Q: What surface of the target does this binder cover?

A: A patch of strands and loops, edged by a short helix, on a CheW-like domain-containing protein from Noviherbaspirillum. Arginines flank hydrophobic side chains there, and a loop presents a tyrosine. The structures and binding effects here are all computed estimates that only experiments could confirm.

Q: The target sequence is: MRYLVFHLGKDRYGLATRELVRVLPLMELKALPQAPDYVAGIMNLHGAPVPVIDLCALASGKPHTARYDTRILLVAYPDATGTVHDLGLIAEGVAGFANIDADQLSDTGVSNPQAPYLGEVTAQDGKLLQLVDLPLLLPAQIRDTLFVAAERSVS

The starting 67-residue minibinder is: DEEIIKIIEKLFKFLNRIYDEILNKYISVYKNGEDEEELEELEEKLEIILELILKLYDLYEKLIEQQ

Computed backbone of the complex, before any changes:
Amino acid sequence: MRYLVFHLGKDRYGLATRELVRVLPLMELKALPQAPDYVAGIMNLHGAPVPVIDLCALASGKPHTARYDTRILLVAYPDATGTVHDLGLIAEGVAGFANIDADQLSDTGVSNPQAPYLGEVTAQDGKLLQLVDLPLLLPAQIRDTLFVAAERSVS
Amino acid sequence: DEEIIKIIEKLFKFLNRIYDEILNKYISVYKNGEDEEELEELEEKLEIILELILKLYDLYEKLIEQQ
């Protein structure tokens, strides 16, 4: 299976290619004042408001660094009703794709309630890579309200 | 000199745009049938372009330090 490789700080992560819609450059975001700090804001994607998450802020509390390899990953995210929305994810060190067989993946054996979206791990090219479980990315409260808030921010 | 730095910045921007275009082509090919030969070709292009970007970034940093 194919995964987009990216970084949050020094650590490598993978996102399943089937969950990707598009890779976008960084762009100006409209602030969403009542959202958690890891909500970077709202981007205008061809006239549609799309919320953007700062994965560095979500994972560590510190915002991303804007570098030449920092990108917005546009993904298809299911809300609580199963309706799929566009969601932007700011990720550092976007580094192409890895092909990983399911037998190369290992469960960490540790549940992390502070980062439930961190999934299975593998060594790819001798380096650790951890998969992101996209549905678990956002807390339920944010998942249920974020997309409505984004729509209201542009009216 | 300042002109060389500007040329490098333009080339850097161009290579990053090409890289993103190939990333997005890869996603499209993957979702539209997973043609393994085409995916492998795109992976090789991504590796080459990334190596060029990294080398250009190293050159840029050295030039900035000399100024």
């Amino acid at each position: 299976m194919r995964y987009l490789v990216f970084h949050l700080g020094k650590d490598r992560y993978g996102l399943a290619t089937r969950e990707l819609v598009r890779v976008l450059p960084l762009m100006e975001l409209k602030a969403l004042p009542q959202a958690p700090d890891y909500v970077a804001g709202i981007m205008n994607l061809h006239g549609a408001p799309v919320p953007v998450i700062d994965l560095c802020a979500l994972a560590s509390g510190k915002p991303h660094t804007a570098r030449y390899d920092t990108r917005i990953l546009l993904v298809a995210y299911p809300d609580a009703t199963g309706t799929v929305h566009d969601l932007g994810l700011i990720a550092e060190g976007v580094a192409g794709f890895a092909n990983i067989d399911a037998d190369q993946l290992s469960d960490t054996g540790v549940s992390n309630p502070q980062a439930p979206y961190l999934g299975e791990v593998t060594a790819q090219d001798g380096k650790l890579l951890q998969l992101v479980d996209l549905p678990l990315l956002l807390p339920a409260q944010i998942r249920d309200t974020l997309f409505v808030a984004a729509e209201r921010s542009v009216s | 000199d300042e002109e060389i730095i500007k040329i490098i910045e333009k080339l850097f921007k161009f290579l990053n745009r090409i890289y993103d275009e190939i990333l997005n082509k890869y996603i499209s090919v993957y979702k539209n049938g997973e043609d393994e030969e085409e995916l492998e070709e795109l992976e090789e292009k991504l590796e080459i372009i990334l190596e060029l970007i990294l080398k250009l970034y190293d050159l840029y940093e050295k030039l900035i330090e000399q100024q």

How do they meet?

A: The binder's first helix lies across target F97, V23 and R22. Its second helix brings acidic residues to target R2, and both reach target Y68.

Q: In the first round, do I27Y and E36A in the binder strengthen or weaken the complex?

A: They are predicted to weaken it greatly, leaving no reliable bound arrangement. I27 nestles against target L20, R22 and F97, where tyrosine may be too bulky, and alanine cannot replace E36's salt bridge to target R2. Either could be responsible. The starting design stays.

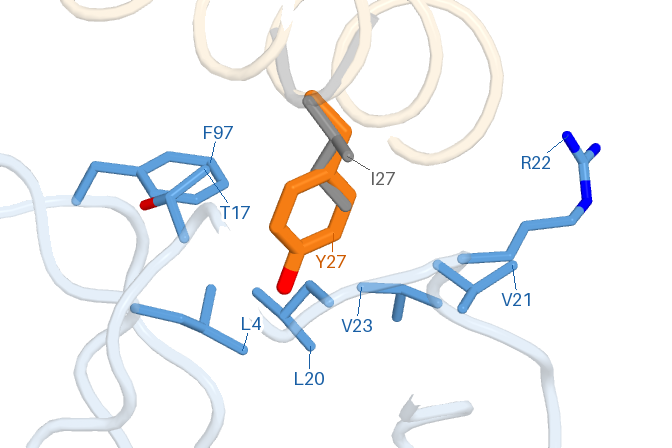
I27Y overlaid on the earlier design's pose near target L20, R22 and F97, with the old side chain gray, the new one orange and target residues blue. Dashes in these pictures mark polar contacts in a single prediction; the text counts only contacts that most of the models share.

Q: How does Y26G change affinity?

A: It probably lowers it. Y26, in the first helix, hydrogen-bonds to target R2 and rests against both R2 and F97. Glycine only grazes F97. Binder L39 and E43 pick up contacts with those residues, but apparently cannot replace the ring.

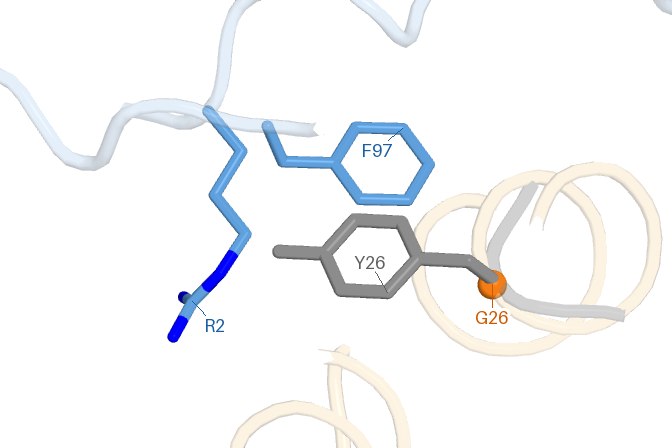
Y26G beside target R2 and F97.

Q: Would you expect N16I with Y57W to help the binder engage?

A: No, predicted engagement is about the same, so neither is kept. Isoleucine, like N16, only skims target Y68 and R71. Tryptophan preserves the aromatic contact that Y57, in the second helix, makes with target Y68.

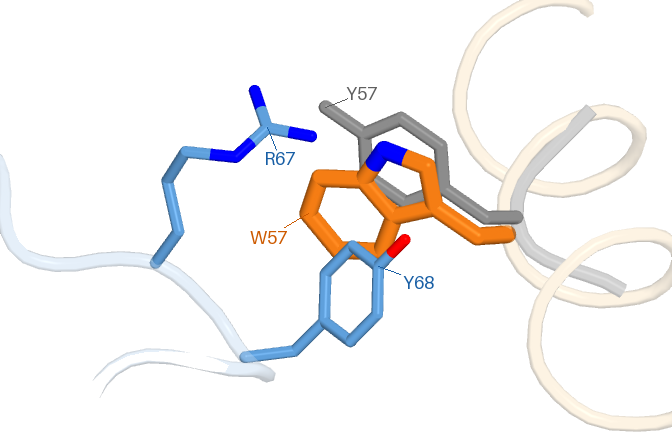
Y57W beside target R67 and Y68.

Q: Do N16Y and Y30R strengthen or weaken the complex?

A: The prediction is a much weaker complex, with no dependable placement. Y30 lies against target R2, T17 and R18, so arginine there plausibly meets charge repulsion. The larger side chain at binder position 16 could also contribute.

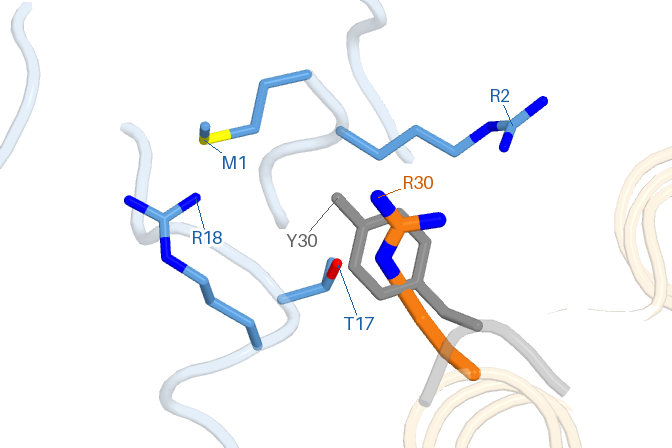
Y30R beside target R2, T17 and R18.

Q: How do F12T and Y30K change affinity?

A: They probably lower it sharply, and the binder's position is again uncertain. Threonine removes the ring that F12, in the first helix, sets against target Y68, while lysine puts positive charge near target R2 and R18. Their effects cannot be separated.

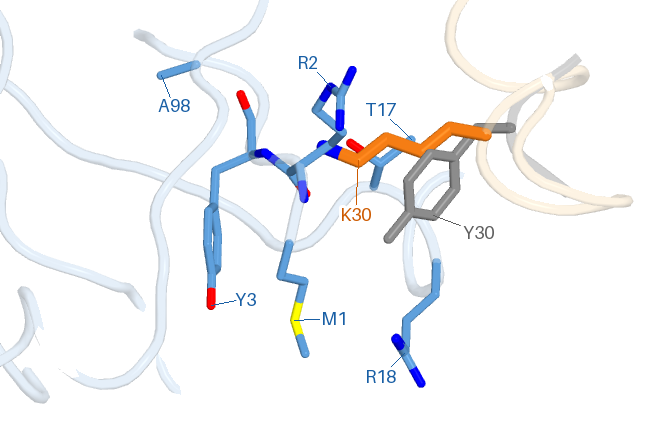
Y30K overlaid on the earlier design's pose near target R2, T17 and R18.

Q: Should D20G help engagement?

A: No, it seems unaffected in the model. Glycine gives up D20's salt bridge with target R71, and binder L54 loses target Y68, while binder L23 gains contact with R71. That salt bridge appears dispensable, but the substitution is not kept.

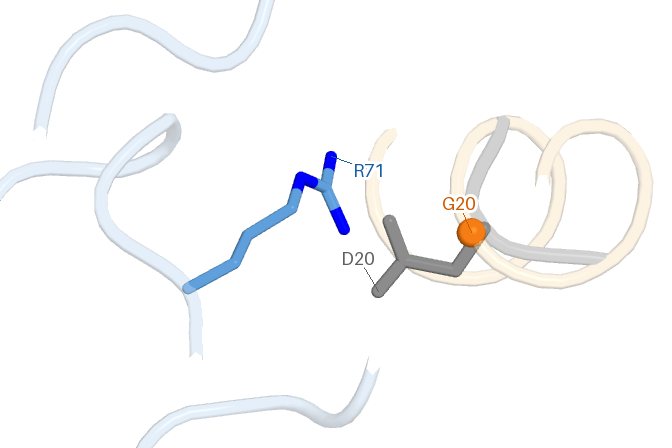
D20G beside target R71.

Q: Do Y26D and Y57M make the complex stronger or weaker?

A: Weaker, by prediction. Aspartate forms a salt bridge with target R2 and still touches target F97, and methionine still meets target Y68. However, binder E36 loses its bridge to R2, Y19 its hydrogen bond to target G96's backbone, and I27 its contact with target R22. The new charge pair may merely displace an existing one.

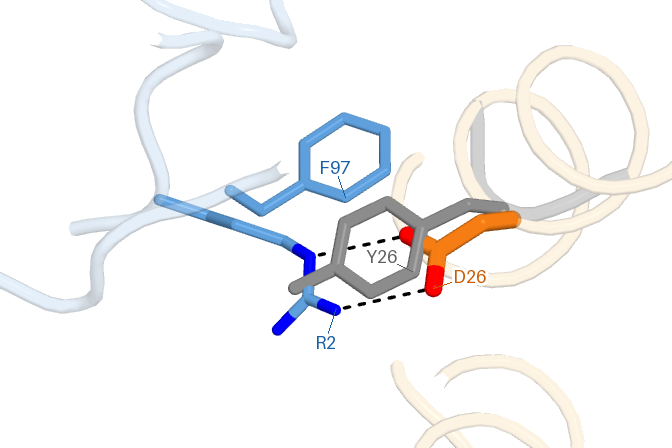
Y26D beside target R2 and F97.

Q: What do Y30F and Y57D do to affinity?

A: They probably leave it unchanged, and neither is adopted. Phenylalanine keeps Y30's contacts with target R2, T17 and R18, suggesting that the ring matters more than the hydroxyl. Even aspartate at binder position 57 stays against target Y68.

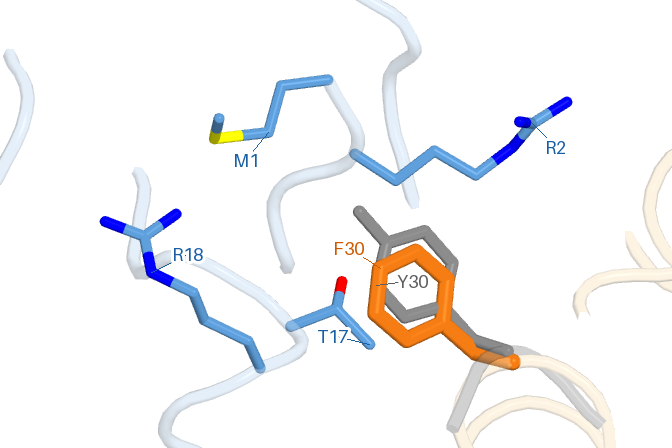
Y30F beside target R2, T17 and R18.

Q: Would you expect E40D with Y57L to help?

A: No, computed engagement hardly moves, so the starting design remains. E40, in the second helix, only brushes target R2, whereas aspartate forms a salt bridge. Leucine maintains contact with target Y68, though binder L54 loses it. With binder E36 and E43 already paired to R2, another acid may add little.

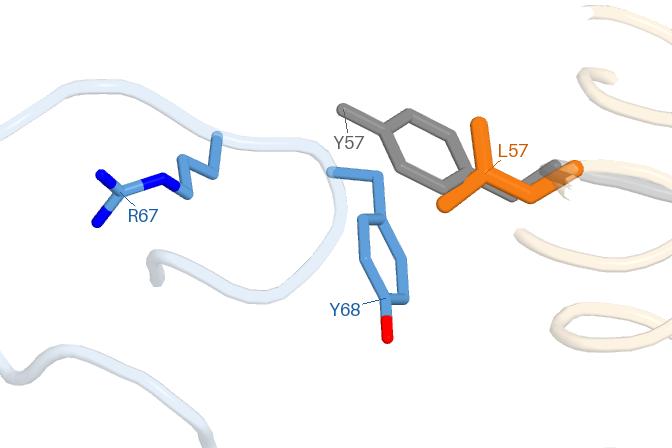
Y57L beside target R67 and Y68.

Q: Does Y30E strengthen or weaken the complex?

A: It is predicted to weaken it. Glutamate still reaches target R2 and T17 but loses R18, and binder I27 shifts from target R22 toward T17. Despite the nearby arginines, no new salt bridge appears. A broad ring seems to suit this spot better than a charge.

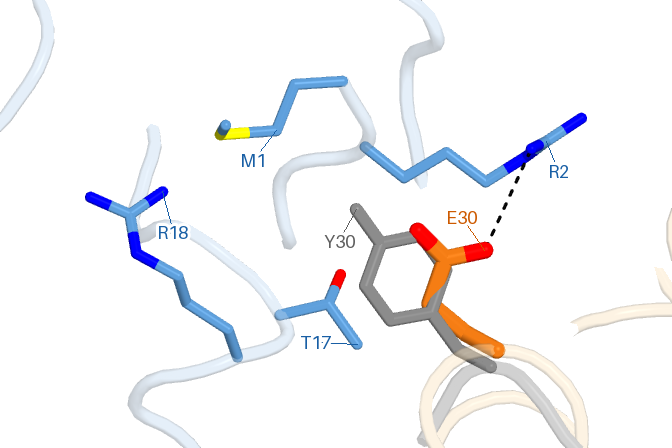
Y30E beside target R2, T17 and R18.

Q: How does N24L change affinity?

A: It probably lowers it greatly, with no trustworthy bound structure emerging. N24, in the first helix, touches target R22 and V23 and hydrogen-bonds to V23's backbone. Leucine is similar in size but cannot make that bond, which likely helps position the helix.

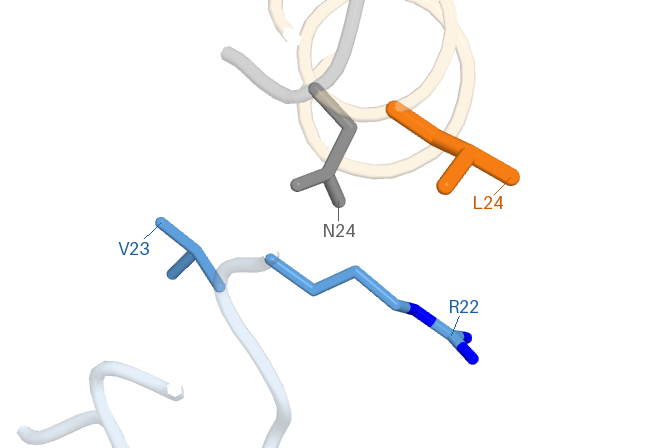
N24L beside target R22 and V23.

Q: Should I27V with E36K help the binder engage?

A: No, the pair is expected to hinder it. The shorter valine keeps target L20 and F97 but loses R22. Lysine replaces a salt bridge to target R2 with a glancing approach between like charges. Both losses could matter.

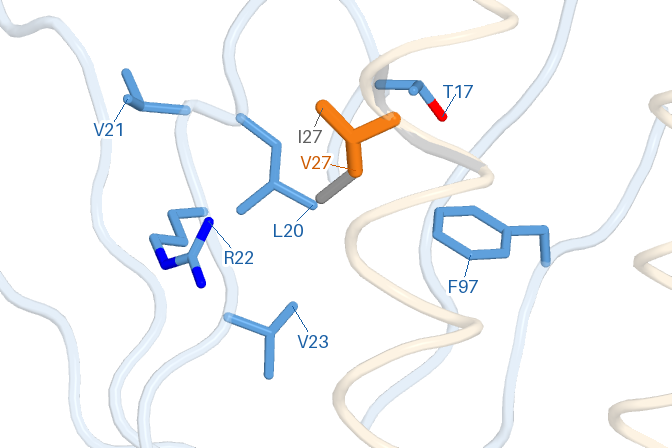
I27V beside target L20, R22 and F97.

Q: Does L39Q strengthen or weaken the complex?

A: The modelled complex weakens. L39, in the second helix, only skirts target R2, and glutamine makes no lasting target contact. Yet binder E36 loses its salt bridge to R2, Y26 its packing against R2, and I27 its contact with target R22. The leucine may hold these neighbors in place.

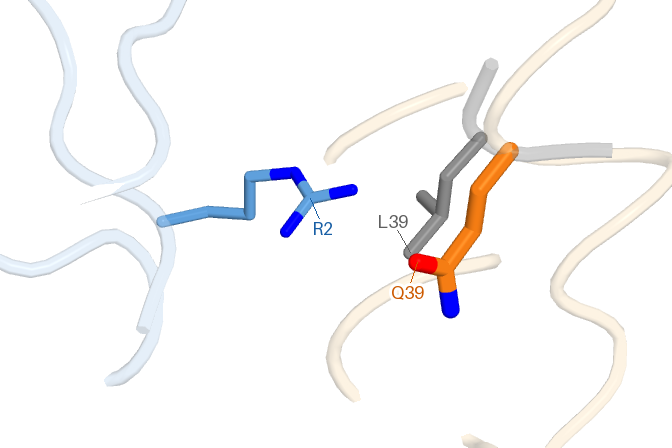
L39Q beside target R2.

Q: How do Y26R and I53K affect affinity?

A: They probably lower it severely, leaving the binding arrangement unresolved. Arginine replaces a ring with positive charge beside target R2. Lysine adds charge where I53, in the second helix, meets target Y68. Repulsion is plausible, but neither substitution can be singled out.

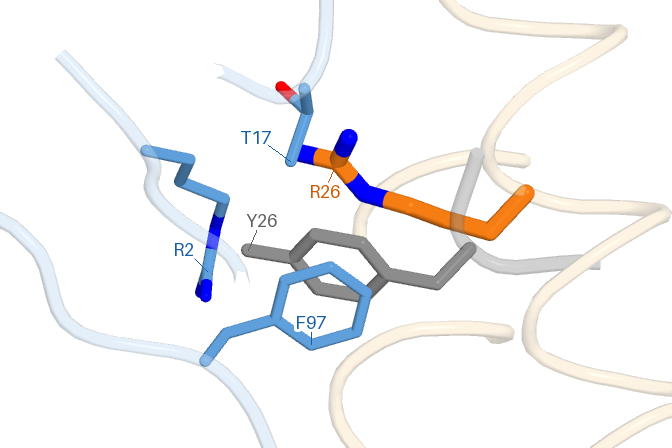
Y26R beside target R2, T17 and F97.

Q: Would you expect D20N with L23A to help?

A: Yes, the prediction improves, and both enter the best design so far. Asparagine trades the salt bridge to target R71 for light contacts, and alanine keeps target F97 while releasing V23. Binder N16 now hydrogen-bonds to target Y68's backbone. Binder Y19 settles against R71 and switches its backbone hydrogen bond from target G96 to A95. The smaller side chain may let the helix reseat, although the gain belongs to the pair.

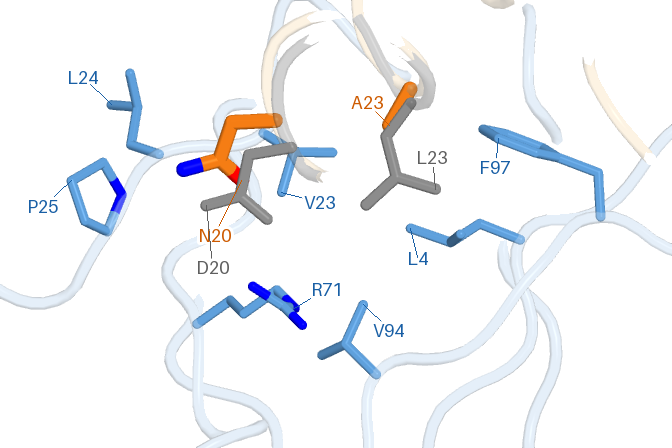
D20N and L23A beside target V23, R71 and F97.

Q: On that design, does I53S strengthen or weaken the complex?

A: It is predicted to strengthen it, and is carried forward. Serine touches target Y68 just as isoleucine does, so the contacts do not explain the gain. A smaller side chain may simply give that ring more room.

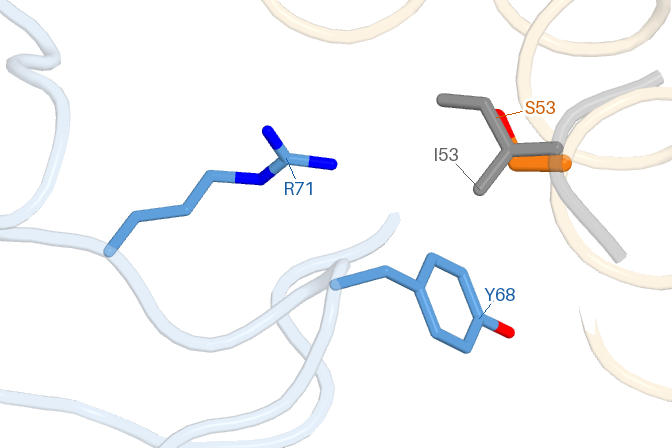
I53S beside target Y68 and R71.

Q: How does N16T change affinity?

A: It probably leaves it about unchanged, so N16 stays. Threonine loses asparagine's hydrogen bonds to target R71 and the backbone of target Y68. Binder Y19 gains contact with target V94, and N20 with target V23, perhaps compensating.

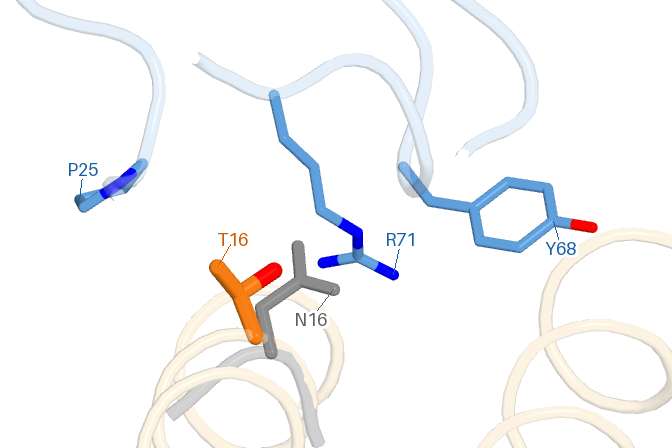
N16T beside target P25, Y68 and R71.

Q: Which design comes out best overall?

A: The one carrying D20N, L23A and I53S, which has a confidently modelled interface and is predicted to bind better than the start: DEEIIKIIEKLFKFLNRIYNEIANKYISVYKNGEDEEELEELEEKLEIILELSLKLYDLYEKLIEQQ

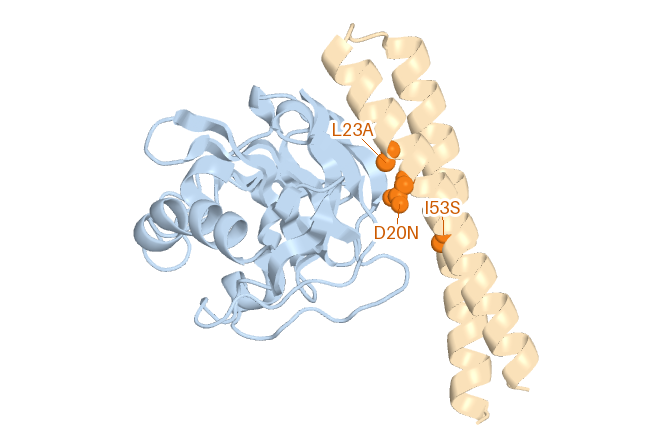
The final complex, with the target pale blue, the binder pale orange and side chains that differ from the start as orange spheres.

Q: What does this target want from a binder?

A: The predictions favor aromatic rings at binder positions 26 and 30, against target R2 and its surroundings, and isoleucine at 27, against target L20, R22 and F97. They favor asparagine at 24 for its hydrogen bond to target V23's backbone, and leucine at 39 as likely support. Binder E36 and E43 supply salt bridges to target R2, though neither is tested alone.

Toward target R71 and Y68, the preference is for asparagine at binder position 20 together with alanine at 23, and a small serine at 53. Binder F12 and Y19 add ring contacts there, while position 57 appears tolerant.

The predictions argue against stripping the ring from 26 or 30, or making 24 hydrophobic. Positive charge near target R2 also looks unfavorable, although it always comes with another substitution. Extra salt bridges bring no predicted gain here.